A minibinder against a dodecin family protein from Pseudonocardia

The surface that the binder covered on this Pseudonocardia dodecin family protein consisted of a helix and the adjoining edge of a β-sheet. It presented hydrophobic side chains, scattered charges and backbone groups available for hydrogen bonding.

Target sequence: MEHAGCVVTEVVGTSDESVEAAIRDGMNRAGHALEWFEVTGVRSTVLGSTERFRVGLRVGLRAHAA

Starting binder sequence: SALFDLKIYIFFSITNELLKMKKGSEKTVKLKRPGDPEVTLRISLDKDGNVTTIITINGKERTLTGRVYEESPDFKYYEFYGDFLSNDDDN

All structures and effects on binding described here were computed, not measured.

In the starting design, the binder's first helix laid F4, I8, F11 and T15 against the target. Its fifth strand and the preceding loop paired with the target's sheet through the backbones of D74, K76, Y78 and F80. Each trial altered the current lead, the best design up to that point.

In trial 1, the predicted effect of I8R and F80L together on binding was negative. Binder I8 had rested against E20, I23, R24 and M27 of the target helix, while F80 touched target V39 and made a backbone hydrogen bond with T40. The variant could not be placed reliably, so its contacts were unknown. Burying a charge at position 8 was plausibly costly, but neither replacement was tested alone, and both were dropped.

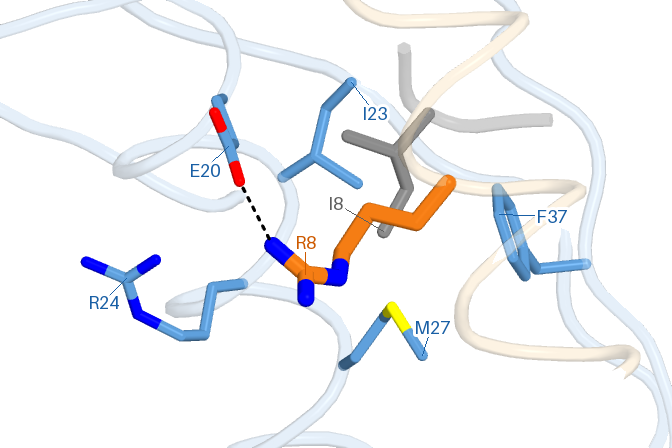
Binder I8R is shown with target E20, I23, R24, M27 and F37, with the old side chain gray, the new one orange and target residues blue. The close-ups each come from a single predicted structure, whose polar contacts are dashed; only those that persist from model to model count as bonds in the text.

Versus the current lead, the K76T variant of trial 2 was predicted to bind equally well. Lysine and threonine made the same backbone hydrogen bond from the fifth strand to target S44, and an added contact between binder F75 and target T45 brought no evident benefit. K76 stayed.

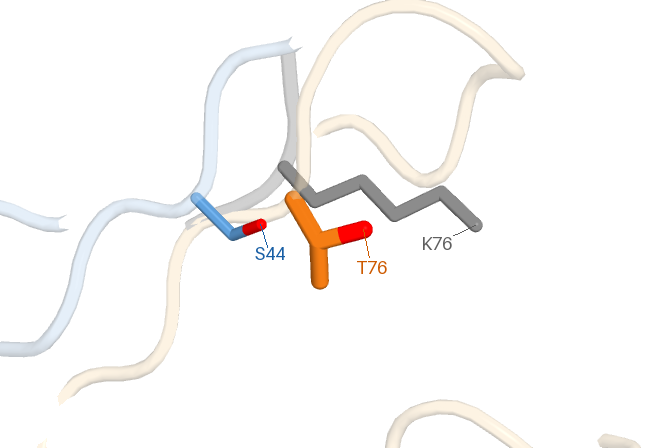
Binder K76T is shown with target S44.

Trial 3 introduced R33K: modelled binding held steady. Neither basic side chain made lasting contact with the target from this binder loop, and arginine was retained.

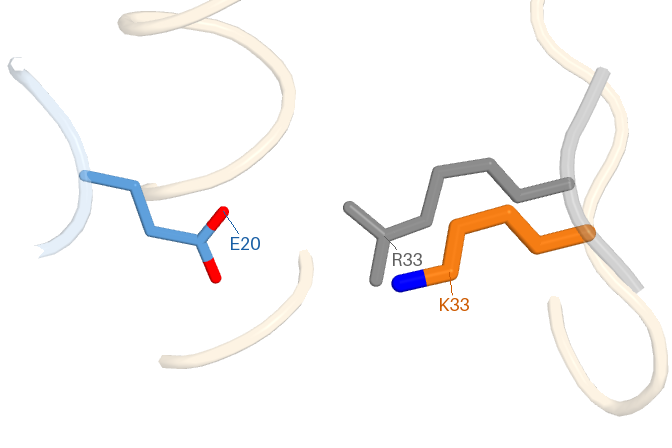
Binder R33K is shown with target E20.

In trial 4, the computed effect of D74Y on binding was neutral. This loop position kept its backbone hydrogen bond to target V46 despite exchanging a charge for a ring, although binder F75 lost contact with target R43. The replacement was set aside.

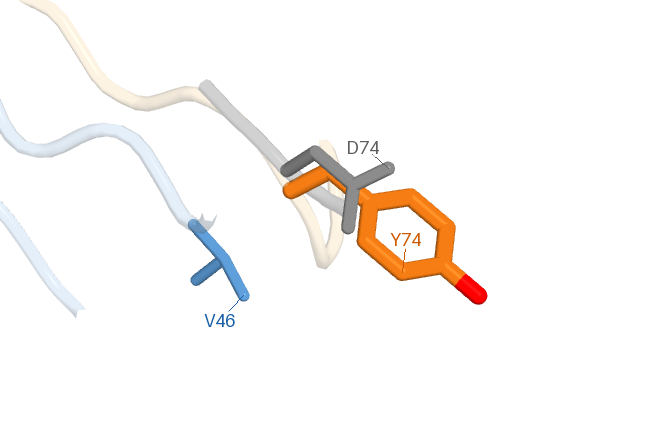
Binder D74Y is shown with target V46.

The N87D variant of trial 5 was expected to bind about as well as the current lead. The loop asparagine had hydrogen-bonded to the backbone of target E35, whereas aspartate, which lacks the amide donor, found no stable partner. That bond apparently contributed little, and the starting design remained in place.

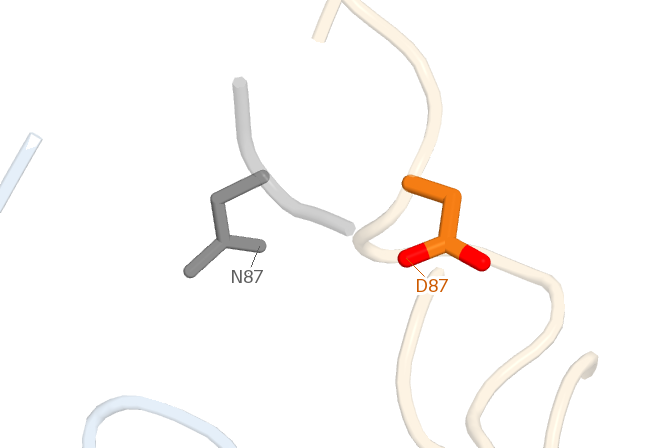
Binder N87D is shown with the old binder laid onto the new pose and no target residue close enough to draw.

Trial 6 introduced F75E: predicted binding improved. Phenylalanine in the fifth strand had leaned on target R43, while glutamate formed a salt bridge with it and both touched and hydrogen-bonded to target T45. Binder I8 also gained contact with target F37, and binder Y77 with target G41 and V42. A carboxylate probably suited the arginine and hydroxyl of this polar patch better than a ring did. The variant became the current lead.

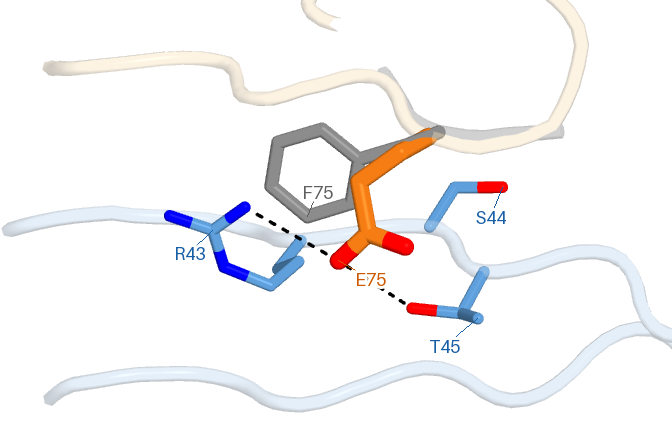
Binder F75E is shown with target R43, S44 and T45.

In trial 7, the modelled effect of T15V on binding was positive. Both residues reached from the binder helix to target V19 and V42. Valine resembles threonine in shape but has a methyl in place of the hydroxyl, so it probably spared the cost of burying a polar group between nonpolar side chains. T15V was carried forward.

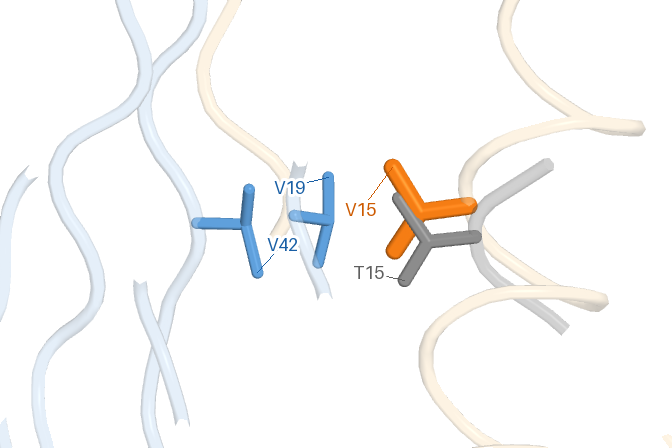
Binder T15V is shown with target V19 and V42.

Versus the current lead, the L19K variant of trial 8 was predicted to be the stronger binder. Leucine, a turn farther along the helix, had only grazed target E51 and F53. Lysine formed a salt bridge with E51, suggesting that this site had more use for a long, positively charged side chain. The replacement was kept.

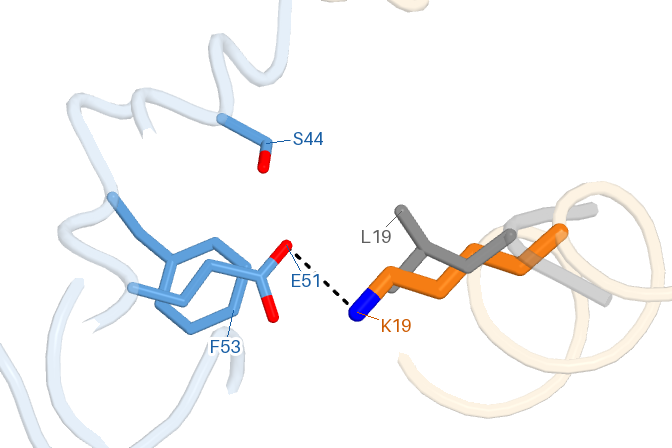
Binder L19K is shown with target S44, E51 and F53.

Trial 9 combined E75A and K76L: computed binding deteriorated. Alanine gave up the salt bridge to target R43 and the hydrogen bond to T45, merely brushing S44 and T45, while leucine preserved the strand's backbone bond to S44. Elsewhere, binder D74 lost its packing against target V46, and binder F80 regained a lapsed contact with target V39. Removal of the carboxylate seemed the likelier cause, although the trial did not isolate it. Both replacements were discarded.

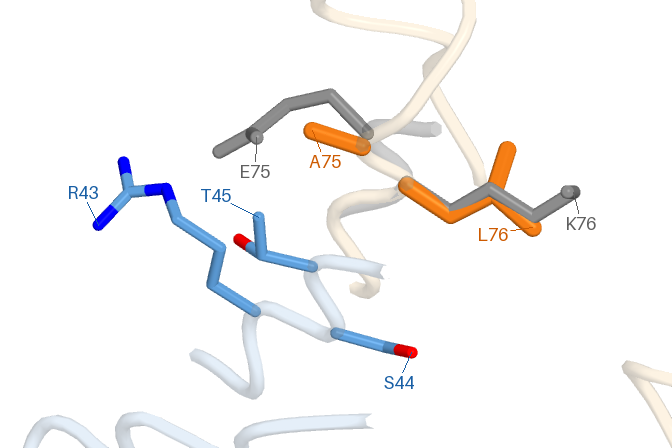
Binder E75A and K76L are shown with target R43, S44 and T45.

In trial 10, D74Q had a neutral predicted effect on binding. Glutamine, like aspartate, lay against target V46 and bonded to it through the backbone, so the charge in this loop appeared dispensable. The current lead was unchanged.

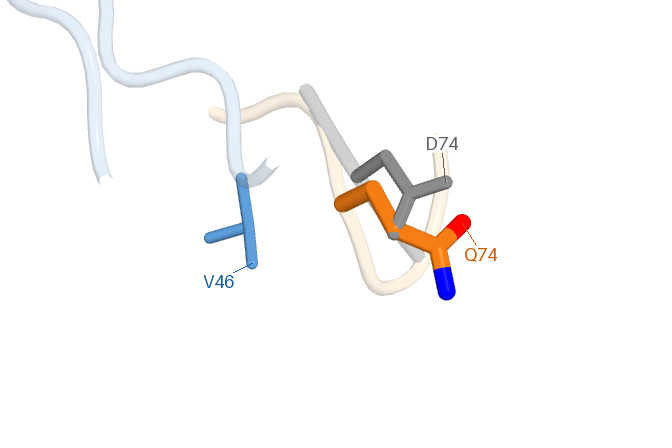
Binder D74Q is shown with target V46.

Against the current lead, the F84V variant of trial 11 was modelled as an equally good binder. Neither loop residue engaged the target consistently, and the return of the contact between binder F80 and target V39 made no evident difference. F84 stayed.

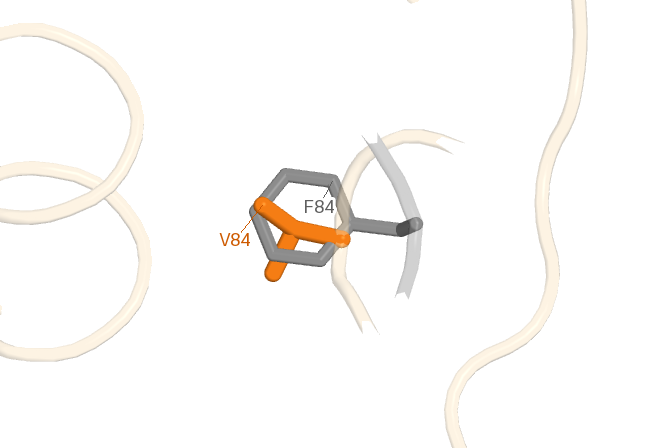
Binder F84V is shown with no target residue near enough to draw.

Trial 12 combined F80Y and D83R: predicted binding deteriorated sharply. Tyrosine kept the strand's backbone bond to target T40 and pressed against V39 and T40. In the following loop, arginine still touched target E38 and removed a pairing of like charges, while binder K7 gained a salt bridge to E38. These seemingly favorable contacts did not explain the large loss, which could not be assigned to either replacement. Neither was kept.

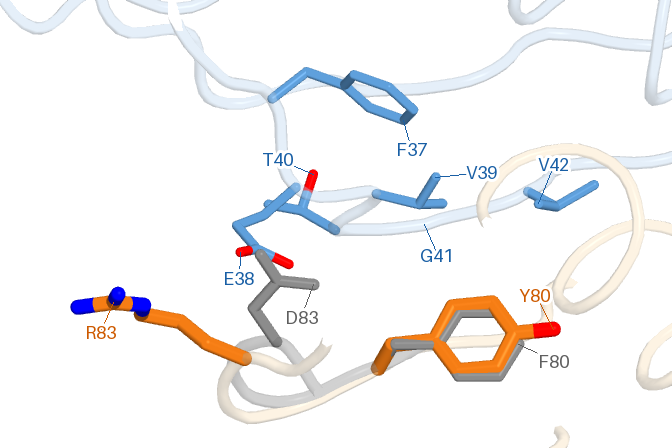
Binder F80Y and D83R are shown with target F37, E38, V39, T40, G41 and V42.

In trial 13, the computed effect of V15L on binding was negative. Leucine met the same target residues, V19 and V42, while binder E75 lost its packing against target R43. Since valine had outranked both threonine and leucine, this helix position seemed to need a side chain that was compact as well as nonpolar. Valine was retained.

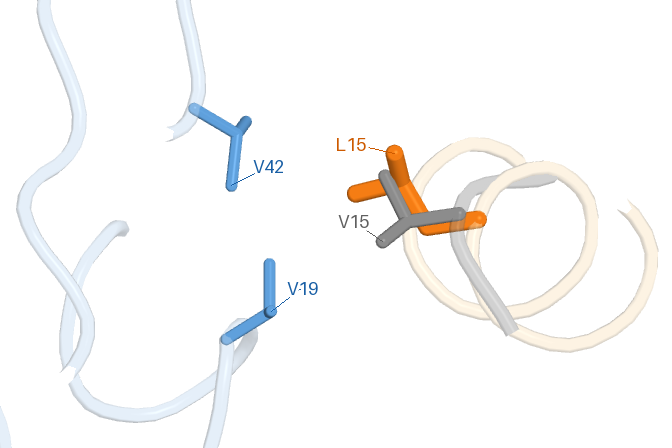
Binder V15L is shown with target V19 and V42.

The N87V variant of trial 14 was expected to match the current lead in binding. By then the loop asparagine only skimmed target E35, and valine made no lasting contact, again suggesting a peripheral position. Binder F80 touched target V39 once more, but the replacement was not adopted.

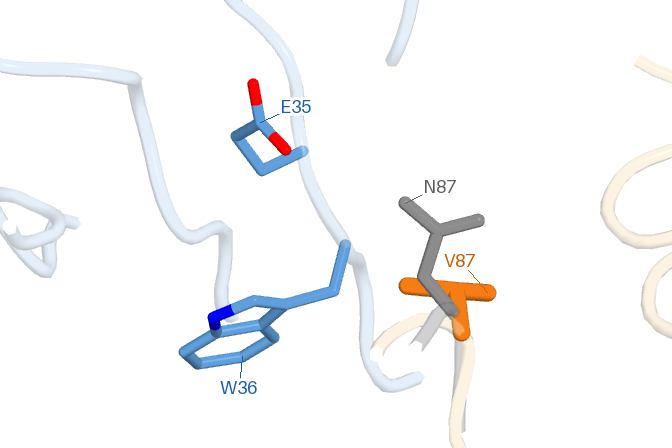
Binder N87V is shown with target E35 and W36.

Trial 15 introduced D5E: modelled binding held steady. Both acids formed a salt bridge from the binder helix to target R24, whose flexible side chain could presumably accommodate either length. D5 stayed.

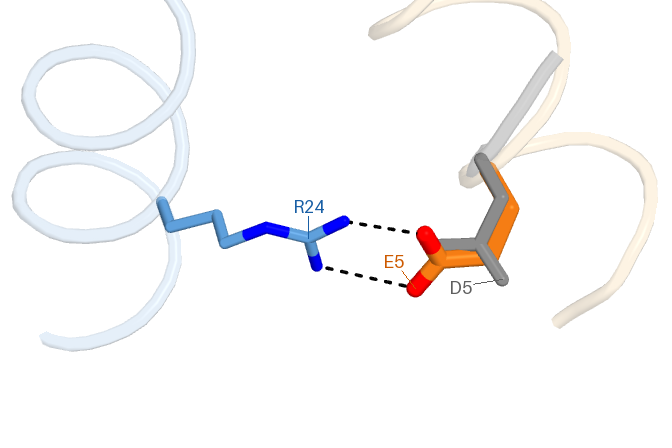
Binder D5E is shown with target R24.

In trial 16, the joint predicted effect of F11Y and Y78V on binding was neutral. In the helix, tyrosine kept the contact with target V39, hydrogen-bonded to its backbone and reached target F37. In the strand, valine kept the backbone bond to target V42 but lost the packing against it, and binder F80 again met target V39. A gain may have offset a loss, or both may have been unimportant. The pair was set aside.

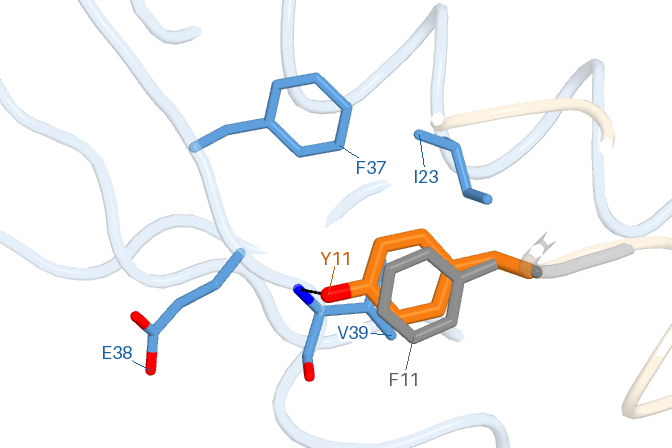
Binder F11Y is shown with target I23, F37, E38 and V39.

Versus the current lead, the variant carrying F12T and D74I in trial 17 was predicted to bind more strongly. Phenylalanine in the helix had touched target V19, whereas threonine also reached target E20 and hydrogen-bonded to its backbone. Isoleucine in the loop kept the backbone bond to target V46 but not the packing. Binder E75 lost its contacts with target T45, and binder F80 regained target V39. Earlier tolerance at position 74 hinted that the new hydrogen bond mattered, but neither replacement was isolated. Both were carried forward.

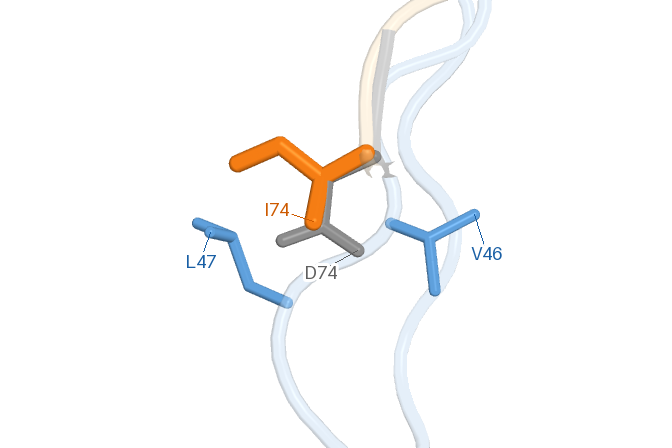
Binder D74I is shown with target V46 and L47.

Trial 18 introduced I74L: computed binding held steady. Leucine preserved the backbone bond and restored packing against target V46, so side-chain contact there apparently counted for little. I74 stayed.

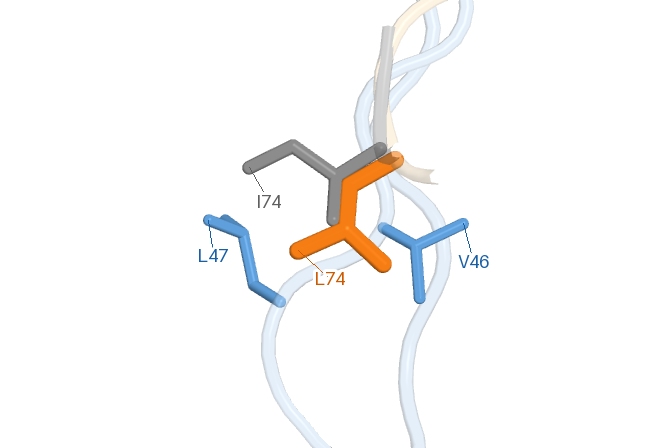
Binder I74L is shown with target V46 and L47.

The best design overall was that of trial 17, which carried F12T, T15V, L19K, D74I and F75E. Its interface was modelled with confidence, and its predicted binding was far better than that of the start.

Final binder sequence: SALFDLKIYIFTSIVNELKKMKKGSEKTVKLKRPGDPEVTLRISLDKDGNVTTIITINGKERTLTGRVYEESPIEKYYEFYGDFLSNDDDN

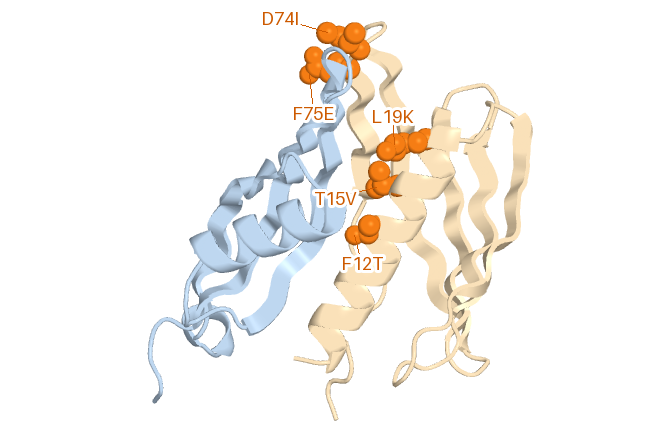
The whole final complex is shown with the target pale blue, the binder pale orange and the side chains that differ from the start as orange spheres.

For this target, the predictions favored a binder whose backbone at positions 74, 76, 78 and 80 paired with target V46, S44, V42 and T40, alongside a helix that covered the hydrophobic surface. In that helix, F4, I8 and F11 supplied nonpolar packing around target I23, M27, F37 and V39, and a compact valine did best at position 15. Threonine at position 12 was favored in company with I74. Complementary charges completed the interface, with an acid at binder position 5 for target R24, lysine at 19 for target E51, and glutamate at 75 for target R43, which binder E71 also engaged.

Binder positions 33, 74, 76, 84 and 87 were indifferent to the single replacements tried. The predictions argued against a polar or larger residue at position 15, and against the pairs I8R with F80L, E75A with K76L and, most strongly, F80Y with D83R.